The target is a GntR family transcriptional regulator from a Saprospiraceae bacterium, and the binder is a 64-residue minibinder.

Target sequence: MEFKKSLSIFEQIGMSVQENIINESWKEGDRIPSVREFATNVQVNPNTVMRSYTLLQDMGILENRRGIGFFVANGARSRSIQSRKDQFAEEFLPELFKAIDQLGIGWDELKAYYFHWKNKNNHETQQ

Starting binder sequence: SSSDFEELLEDLEELENRKGSREELIKYGVVFIFLLDEGDIDGDDEEDIVKIADYFFKFSARLQ

Predicted complex (target, then binder):
Amino acid sequence: MEFKKSLSIFEQIGMSVQENIINESWKEGDRIPSVREFATNVQVNPNTVMRSYTLLQDMGILENRRGIGFFVANGARSRSIQSRKDQFAEEFLPELFKAIDQLGIGWDELKAYYFHWKNKNNHETQQ
Amino acid sequence: SSSDFEELLEDLEELENRKGSREELIKYGVVFIFLLDEGDIDGDDEEDIVKIADYFFKFSARLQ
């Protein structure tokens, strides 16, 4: 796992846990690595991992079973997928529209680019 | 599953490897929006969609 400077370590841990759930490396109902095990594996402070696990529990993605550990909650995969989509819409889209406006790129030009990109993929399957 | 999301993910990985321009990243962001708006999204697509979304989230500072 490689940490990017534009995201906090706290956020990157949460994304990594959700990624494992989405790709089903960790299935719903599975026990996941303890806070200490995860922290050791990715070489981060256990307190930071605990913060991430606690947030994911609040989101209904993880479930803490006292004395046993953390588990992938029922419905966690769907909630993780939706959470990532919502974050994209909330964090990326405003910046994208701002950038389009700053560059002076017209909607017709963007639409033409999409059509070209789409047809390129279809064209590769012929001949 | 749809190859459109897989192809976009491949294009983004190639863009990162060659350190492509901010304008190119913006245009791929637009492609993603069009695919999401038009798409018949199935279960196989969802993993790729998340990878693409996370890609843009991590690099949103480049849009500044």

The structures described here are computed models, and the effects on binding were likewise worked out computationally, from interface scores, with no experiment behind them.

The first variant carries Phe57Leu, a change in the binder's third helix. What happens to binding with Phe57Leu, according to the prediction, is that it goes up. In the starting design, the phenylalanine lies against Leu7, Met15, Gln87 and Glu91 of the target. The leucine settles against the target's Gln87 and Phe88 instead. Since contacts are given up rather than gained, their number can't be the reason; perhaps a smaller, flexible aliphatic side chain simply fits this spot better than a bulky ring. The leucine is carried forward, and this variant becomes the incumbent.

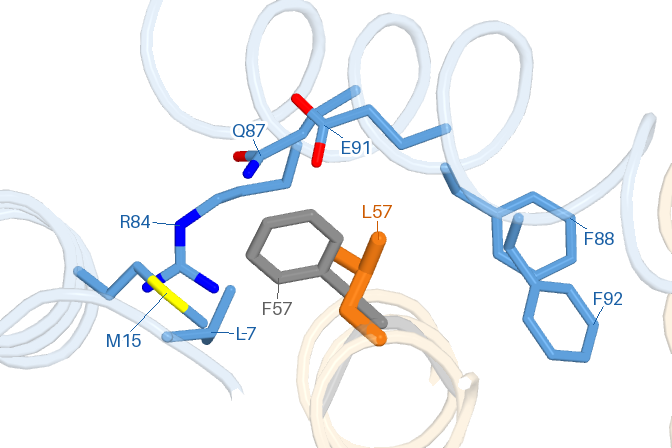
Phe57Leu in close-up, with the old side chain in gray, the new one in orange and target residues including Leu7, Met15, Gln87 and Phe88 in blue. These views use one predicted model apiece and draw its polar contacts as dashes; the discussion ignores those that don't recur across predictions.

Next comes Glu23Asp, in the binder's second helix. The predicted outcome for Glu23Asp is no real change in affinity. The binder's glutamate sits near the target's Glu109, an unhelpful pairing of like charges. Aspartate keeps the negative charge on a shorter side chain, which makes only slight contact with the target's Leu103. Neither residue has a strong partner here, which probably explains why the swap matters so little. The incumbent stays as it was, with Glu23.

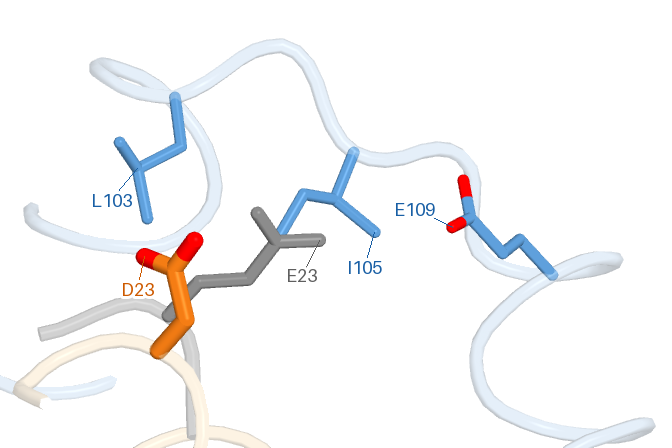
Glu23Asp in close-up, shown with the target's Leu103, Ile105 and Glu109.

The following variant makes three changes along the binder's second helix: Ile26Leu, Ile33Leu and Glu38Leu. Benchmarked against the incumbent, it is predicted to rank lower for binding. The two isoleucine positions stay greasy and keep most of their neighbors: Leu26 still touches the target's Leu96 and Ala99 and picks up Phe92, but leaves Ile100 and Leu103, while Leu33 keeps Leu93, Leu96 and Phe97. Position 38 loses more. Its glutamate hydrogen-bonds to the target's Tyr114 and forms a salt bridge with the target's Lys118, whereas leucine only rests against Tyr114. Losing those polar links is a plausible reason for the drop, but with three changes made together the blame can't be assigned. None is kept.

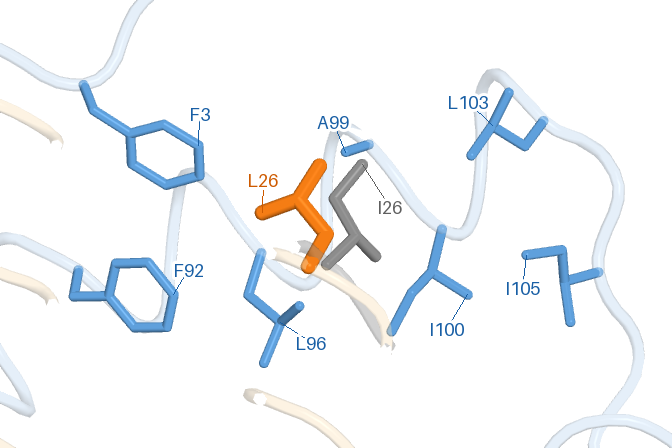
Ile26Leu in close-up, shown with target residues including Phe92, Leu96, Ala99, Ile100 and Leu103.

Another triple variant combines Asp4Asn in the first helix with Val50Ile and Leu57Phe in the third, the last of these restoring the starting design's phenylalanine. With Asp4Asn, Val50Ile and Leu57Phe together, the predicted affinity of the binder for the target falls. Asp4 forms a salt bridge with the target's Lys118, and the uncharged asparagine can't replace it. Ile50 still meets the target's Ile22 and Arg84 but no longer Ile81. Phe57 regains Leu7 and Met15 and gives up Phe88. The return of the phenylalanine may well contribute, because the opposite swap on its own was predicted to help, but this variant doesn't separate the three effects. The incumbent keeps Asp4, Val50 and Leu57.

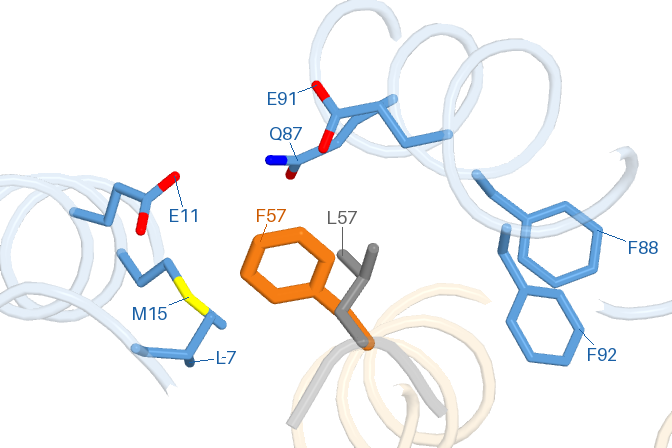
Leu57Phe in close-up, shown with target residues including Leu7, Met15, Gln87 and Phe88.

Ser60Lys is a single change further along the third helix. With the incumbent as the baseline, Ser60Lys is predicted to raise affinity for the target. The serine does little, only grazing the target's Phe92. The lysine forms a salt bridge with the target's Glu91 and lies along Phe92 and Glu95. A positive charge facing two acidic residues is a natural match, and that is the likely source of the gain. Lys60 is carried forward in the new incumbent.

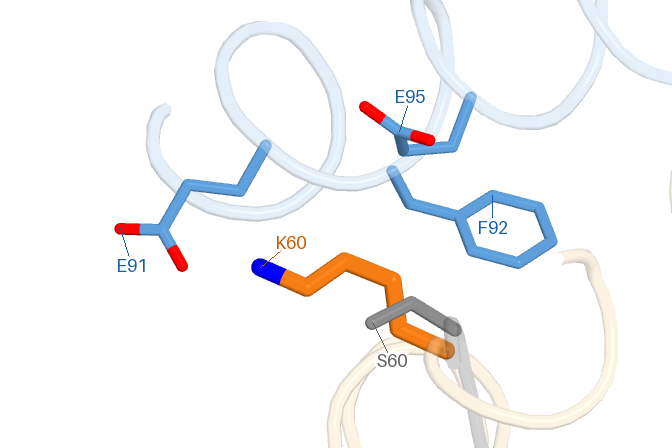
Ser60Lys in close-up, shown with the target's Glu91, Phe92 and Glu95.

Leu63Phe sits about one turn of helix later, near the binder's C-terminus. Relative to the incumbent, Leu63Phe is predicted to make the interaction with the target weaker. Judged by its own contacts the ring does well: it keeps the leucine's hold on the target's Phe92, Glu95 and Leu96 and adds Ala99. Meanwhile the nearby Lys60 loses its contact with Phe92. The contacts don't settle the matter, though the larger ring may be crowding a space that leucine fills comfortably. Leu63 stays in the incumbent.

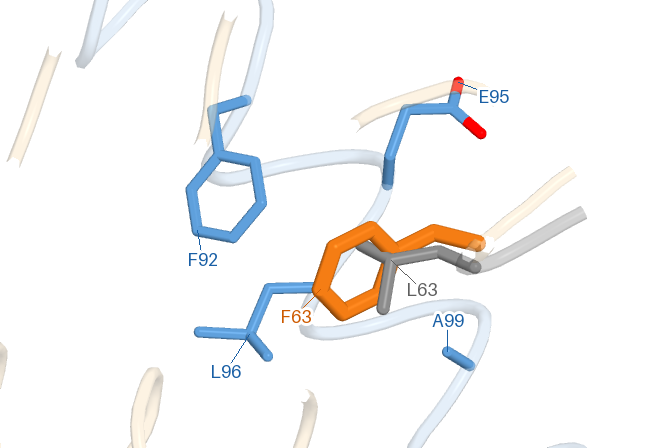
Leu63Phe in close-up, shown with the target's Phe92, Glu95, Leu96 and Ala99.

The next variant alters three acidic residues of the binder: Glu7Gln in the first helix, and Glu46Val and Glu47Asp in the third. What happens to predicted binding with these three changes is that it goes down, and by a large margin. Gln7 keeps the contacts with the target's Trp117 and Asn121 while removing a negative charge that sat close to the target's Glu124, so nothing obvious is lost there. Val46 still touches Ile81 but can't form the salt bridge that Glu46 makes with the target's Lys85. Asp47, a shorter acid, loses most of its hold on Asn23. The missing charge pair is a reasonable suspect, but the three changes remain entangled. All three glutamates stay in the incumbent.

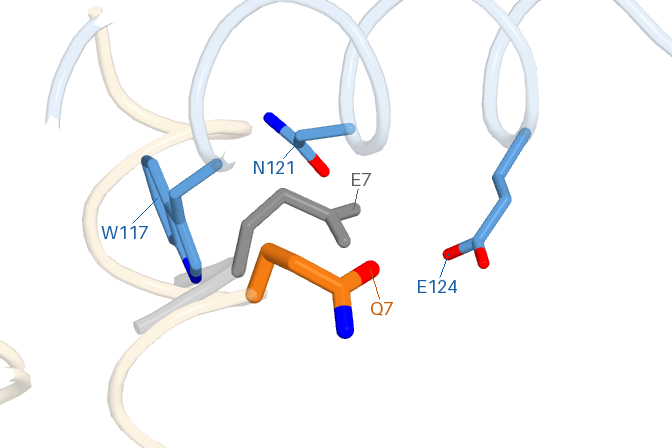
Glu7Gln in close-up, shown with the target's Trp117, Asn121 and Glu124.

Tyr28Thr replaces a large aromatic residue on the second helix with a small polar one. For Tyr28Thr, the predicted outcome is about the same affinity. The tyrosine lies against the target's Trp117, and the threonine makes no lasting contact with the target at all. Trp117 is also held by several other binder residues, among them Leu8 and Val31, so this one contact is probably dispensable. The incumbent keeps Tyr28.

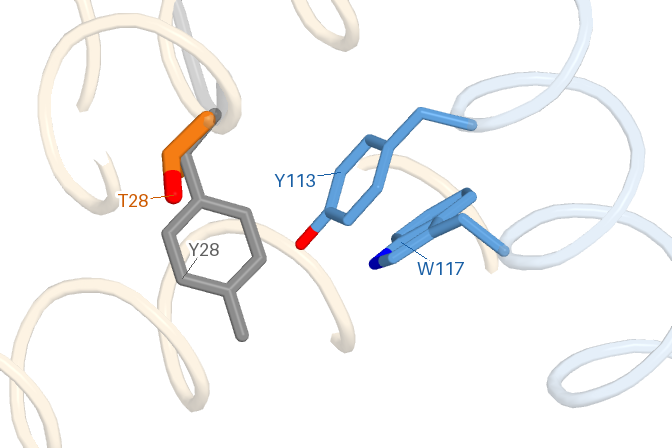
Tyr28Thr in close-up, shown with the target's Tyr113 and Trp117.

Lys58Tyr is a change in the third helix, at a position that faces the N-terminal part of the target chain. Benchmarked against the incumbent, the Lys58Tyr variant is predicted to rank about equally for binding. The lysine touches the target's Lys4 and Met15, and the backbone at this position hydrogen-bonds to the target's Ser6. Tyrosine keeps all of that, since the hydrogen bond doesn't depend on the side chain, and adds contacts with Leu7 and Gln12. It also takes a positive charge away from the target's Lys4. These look like modest improvements, yet the prediction registers no clear benefit. The incumbent keeps Lys58.

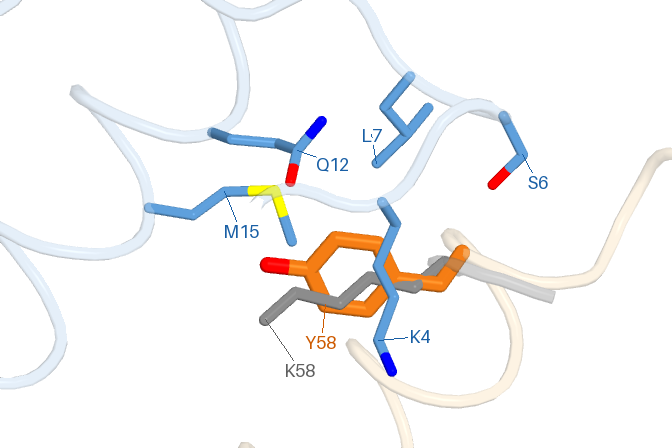
Lys58Tyr in close-up, shown with the target's Lys4, Ser6, Leu7, Gln12 and Met15.

Asp4Ile returns to the start of the first helix. With Asp4Ile, the predicted affinity of the binder for the target stays roughly where it was. The aspartate's salt bridge with the target's Lys118 disappears, while the isoleucine retains contact with Trp117. Greasy contact with the tryptophan may make up for the lost charge pair, or that pair may be worth little to begin with. The incumbent keeps Asp4.

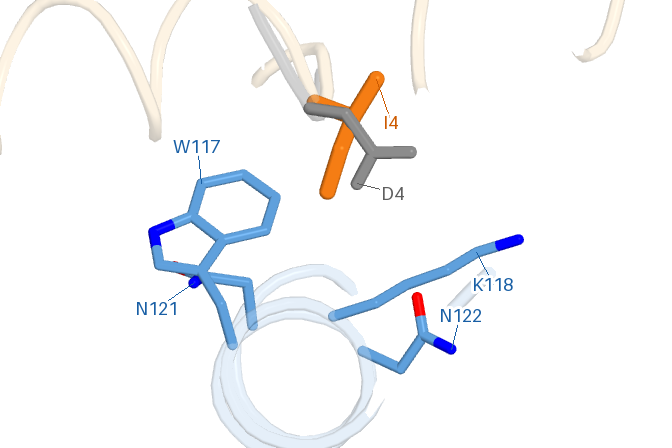
Asp4Ile in close-up, shown with the target's Trp117, Lys118, Asn121 and Asn122.

Gln64Ser alters the binder's final residue, in the loose tail after the third helix. With the incumbent as the baseline, Gln64Ser is predicted to keep affinity for the target about level. The glutamine only brushes the target's Glu95, and the shorter serine has no steady contact. With so little at stake in either case, a flat result is unsurprising. Gln64 stays.

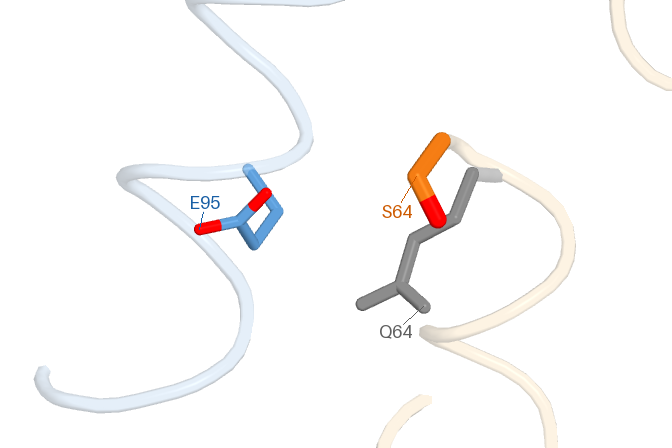
Gln64Ser in close-up, shown with the target's Glu95.

A further variant joins Arg22Lys in the second helix to Phe56Leu and Lys58Tyr in the third. Relative to the incumbent, this combination is predicted to make the interaction with the target stronger. Lys22 keeps the positive charge but loses the arginine's hydrogen bond to the target's Gln102. Leu56 covers the same two target residues as the phenylalanine did, Phe88 and Phe92. Tyr58 again touches Lys4, Leu7 and Met15 and keeps the backbone hydrogen bond to Ser6. Elsewhere, the binder's Leu63 gains contact with Ala99. Because Lys58Tyr alone made no clear difference to this same incumbent, the gain probably needs one or both of the other changes, but which one can't be told. All three are carried forward in the new incumbent.

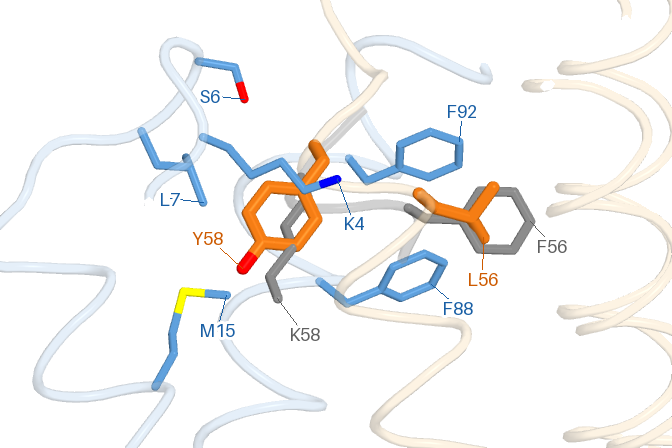
Lys58Tyr and Phe56Leu in close-up, shown with target residues including Lys4, Leu7, Met15, Phe88 and Phe92.

Asp54Ala is a single change in the middle of the third helix. What happens to predicted binding with Asp54Ala is that it goes down. The aspartate forms a salt bridge with the target's Arg84 and touches Met15; alanine, small and uncharged, hardly reaches either. Losing the charge pair is the simplest explanation, and the single change makes it a fairly clean one. Asp54 stays in the incumbent.

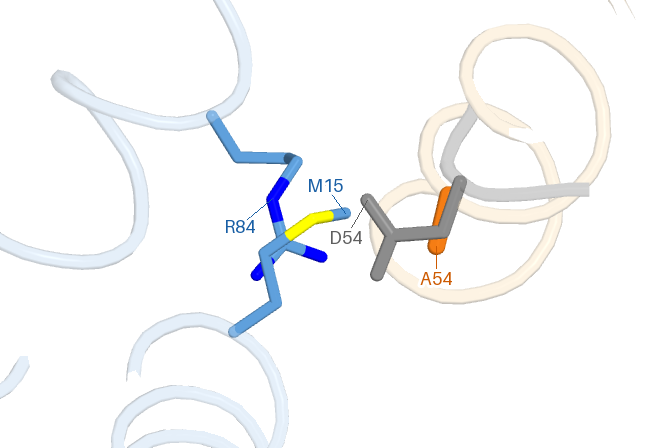
Asp54Ala in close-up, shown with the target's Met15 and Arg84.

Glu47Ile, also on the third helix, exchanges an acid for a branched aliphatic residue. The predicted outcome for Glu47Ile is a large loss of affinity. In the incumbent, Glu47 lies against the target's Ile22 and Asn23. For the isoleucine variant the modeling doesn't settle on a trustworthy placement of the binder, so there are no new contacts to compare and the reason stays open. Glu47 is retained.

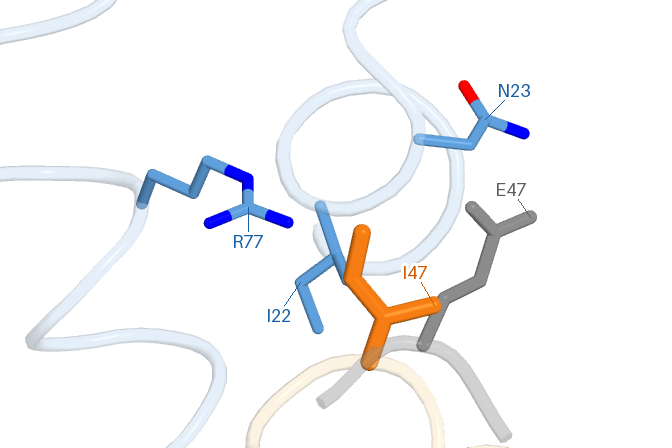
Glu47Ile in close-up, laid onto the earlier design's pose, shown with the target's Ile22, Asn23 and Arg77.

The next variant combines Leu8Ile in the first helix, Val30Pro in the second and Gln64Glu in the tail. Benchmarked against the incumbent, it is predicted to rank far lower for binding. In the incumbent, Leu8 meets the target's Trp117, Val30 meets Leu110 and Gln64 meets Glu95. Here too the model offers no reliable pose, so the contacts explain nothing. Proline is well known to disrupt the middle of a helix, which makes Val30Pro the likeliest culprit, though the variant doesn't isolate it. None of the three is kept.

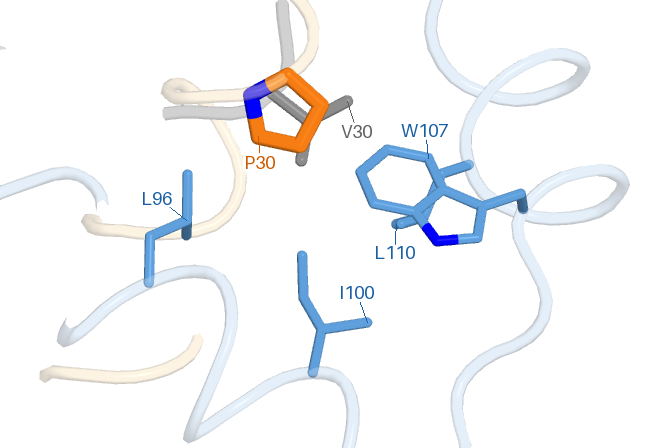
Val30Pro in close-up, laid onto the earlier design's pose, shown with the target's Leu96, Ile100, Trp107 and Leu110.

Lys60His revisits the position where lysine replaced serine. With Lys60His, the predicted affinity of the binder for the target falls sharply. Histidine still touches the target's Phe92 and Glu95 but loses the salt bridge with Glu91, as might be expected of a side chain that is mostly uncharged at neutral pH. The binder's Leu63 also loses its contacts with Phe92, Glu95 and Leu96. The lost charge pair fits the direction of the result, though perhaps not its full size. Lys60 stays.

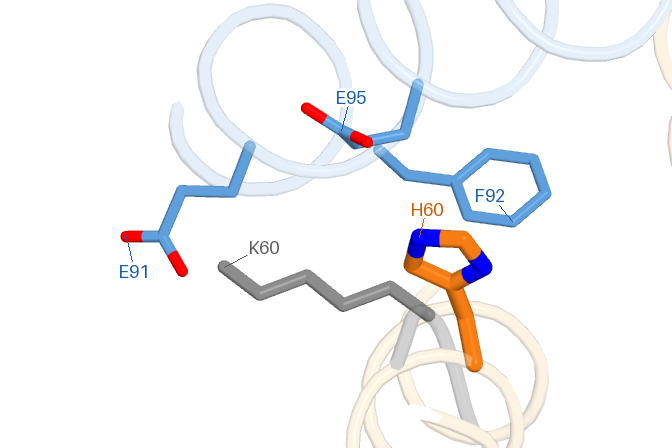
Lys60His in close-up, shown with the target's Glu91, Phe92 and Glu95.

The best design overall is therefore the variant that brought in Arg22Lys, Phe56Leu and Lys58Tyr on top of the earlier Phe57Leu and Ser60Lys. It is predicted to bind far better than the starting design.

Final binder sequence: SSSDFEELLEDLEELENRKGSKEELIKYGVVFIFLLDEGDIDGDDEEDIVKIADYLLYFKARLQ

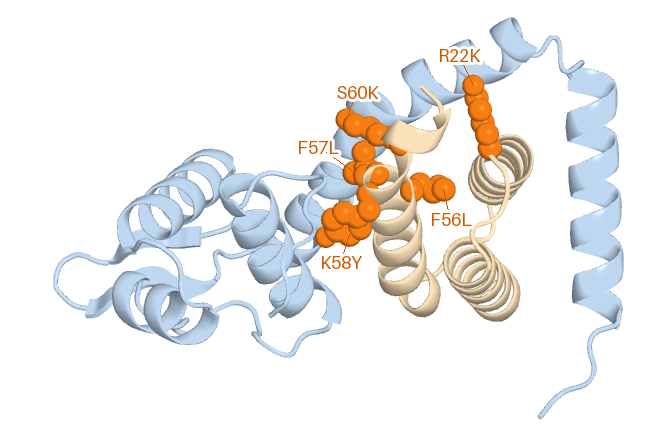
The whole final complex, with the target in pale blue, the binder in pale orange and the side chains that differ from the start as orange spheres.

Taken together, the predictions favor a binder whose third helix does much of the work. Against the target's Phe88, Phe92 and Leu96 they favor medium-sized aliphatic side chains: leucine is preferred to phenylalanine at 57 and 63, and leucine at 56 belongs to a successful combination, though its own share is unknown. Charges should oppose the target's. Lysine at 60 suits Glu91 better than serine or histidine does, and aspartate at 54 suits Arg84 better than alanine. Two glutamates also look worth keeping, the one at 46 facing Lys85 and the one at 38 facing Tyr114 and Lys118, but they were only changed alongside other residues. Glutamate at 47 should not become isoleucine, even if the reason is unclear.

Other positions are forgiving. Residues 4, 23, 28 and 64 each accept a single substitution with little predicted effect, and 58 takes lysine or tyrosine, perhaps because its backbone supplies the hydrogen bond to Ser6. What the predictions advise against is a larger ring where leucine already fits, the loss of a charge pair on the third helix and, more tentatively, proline within the second helix.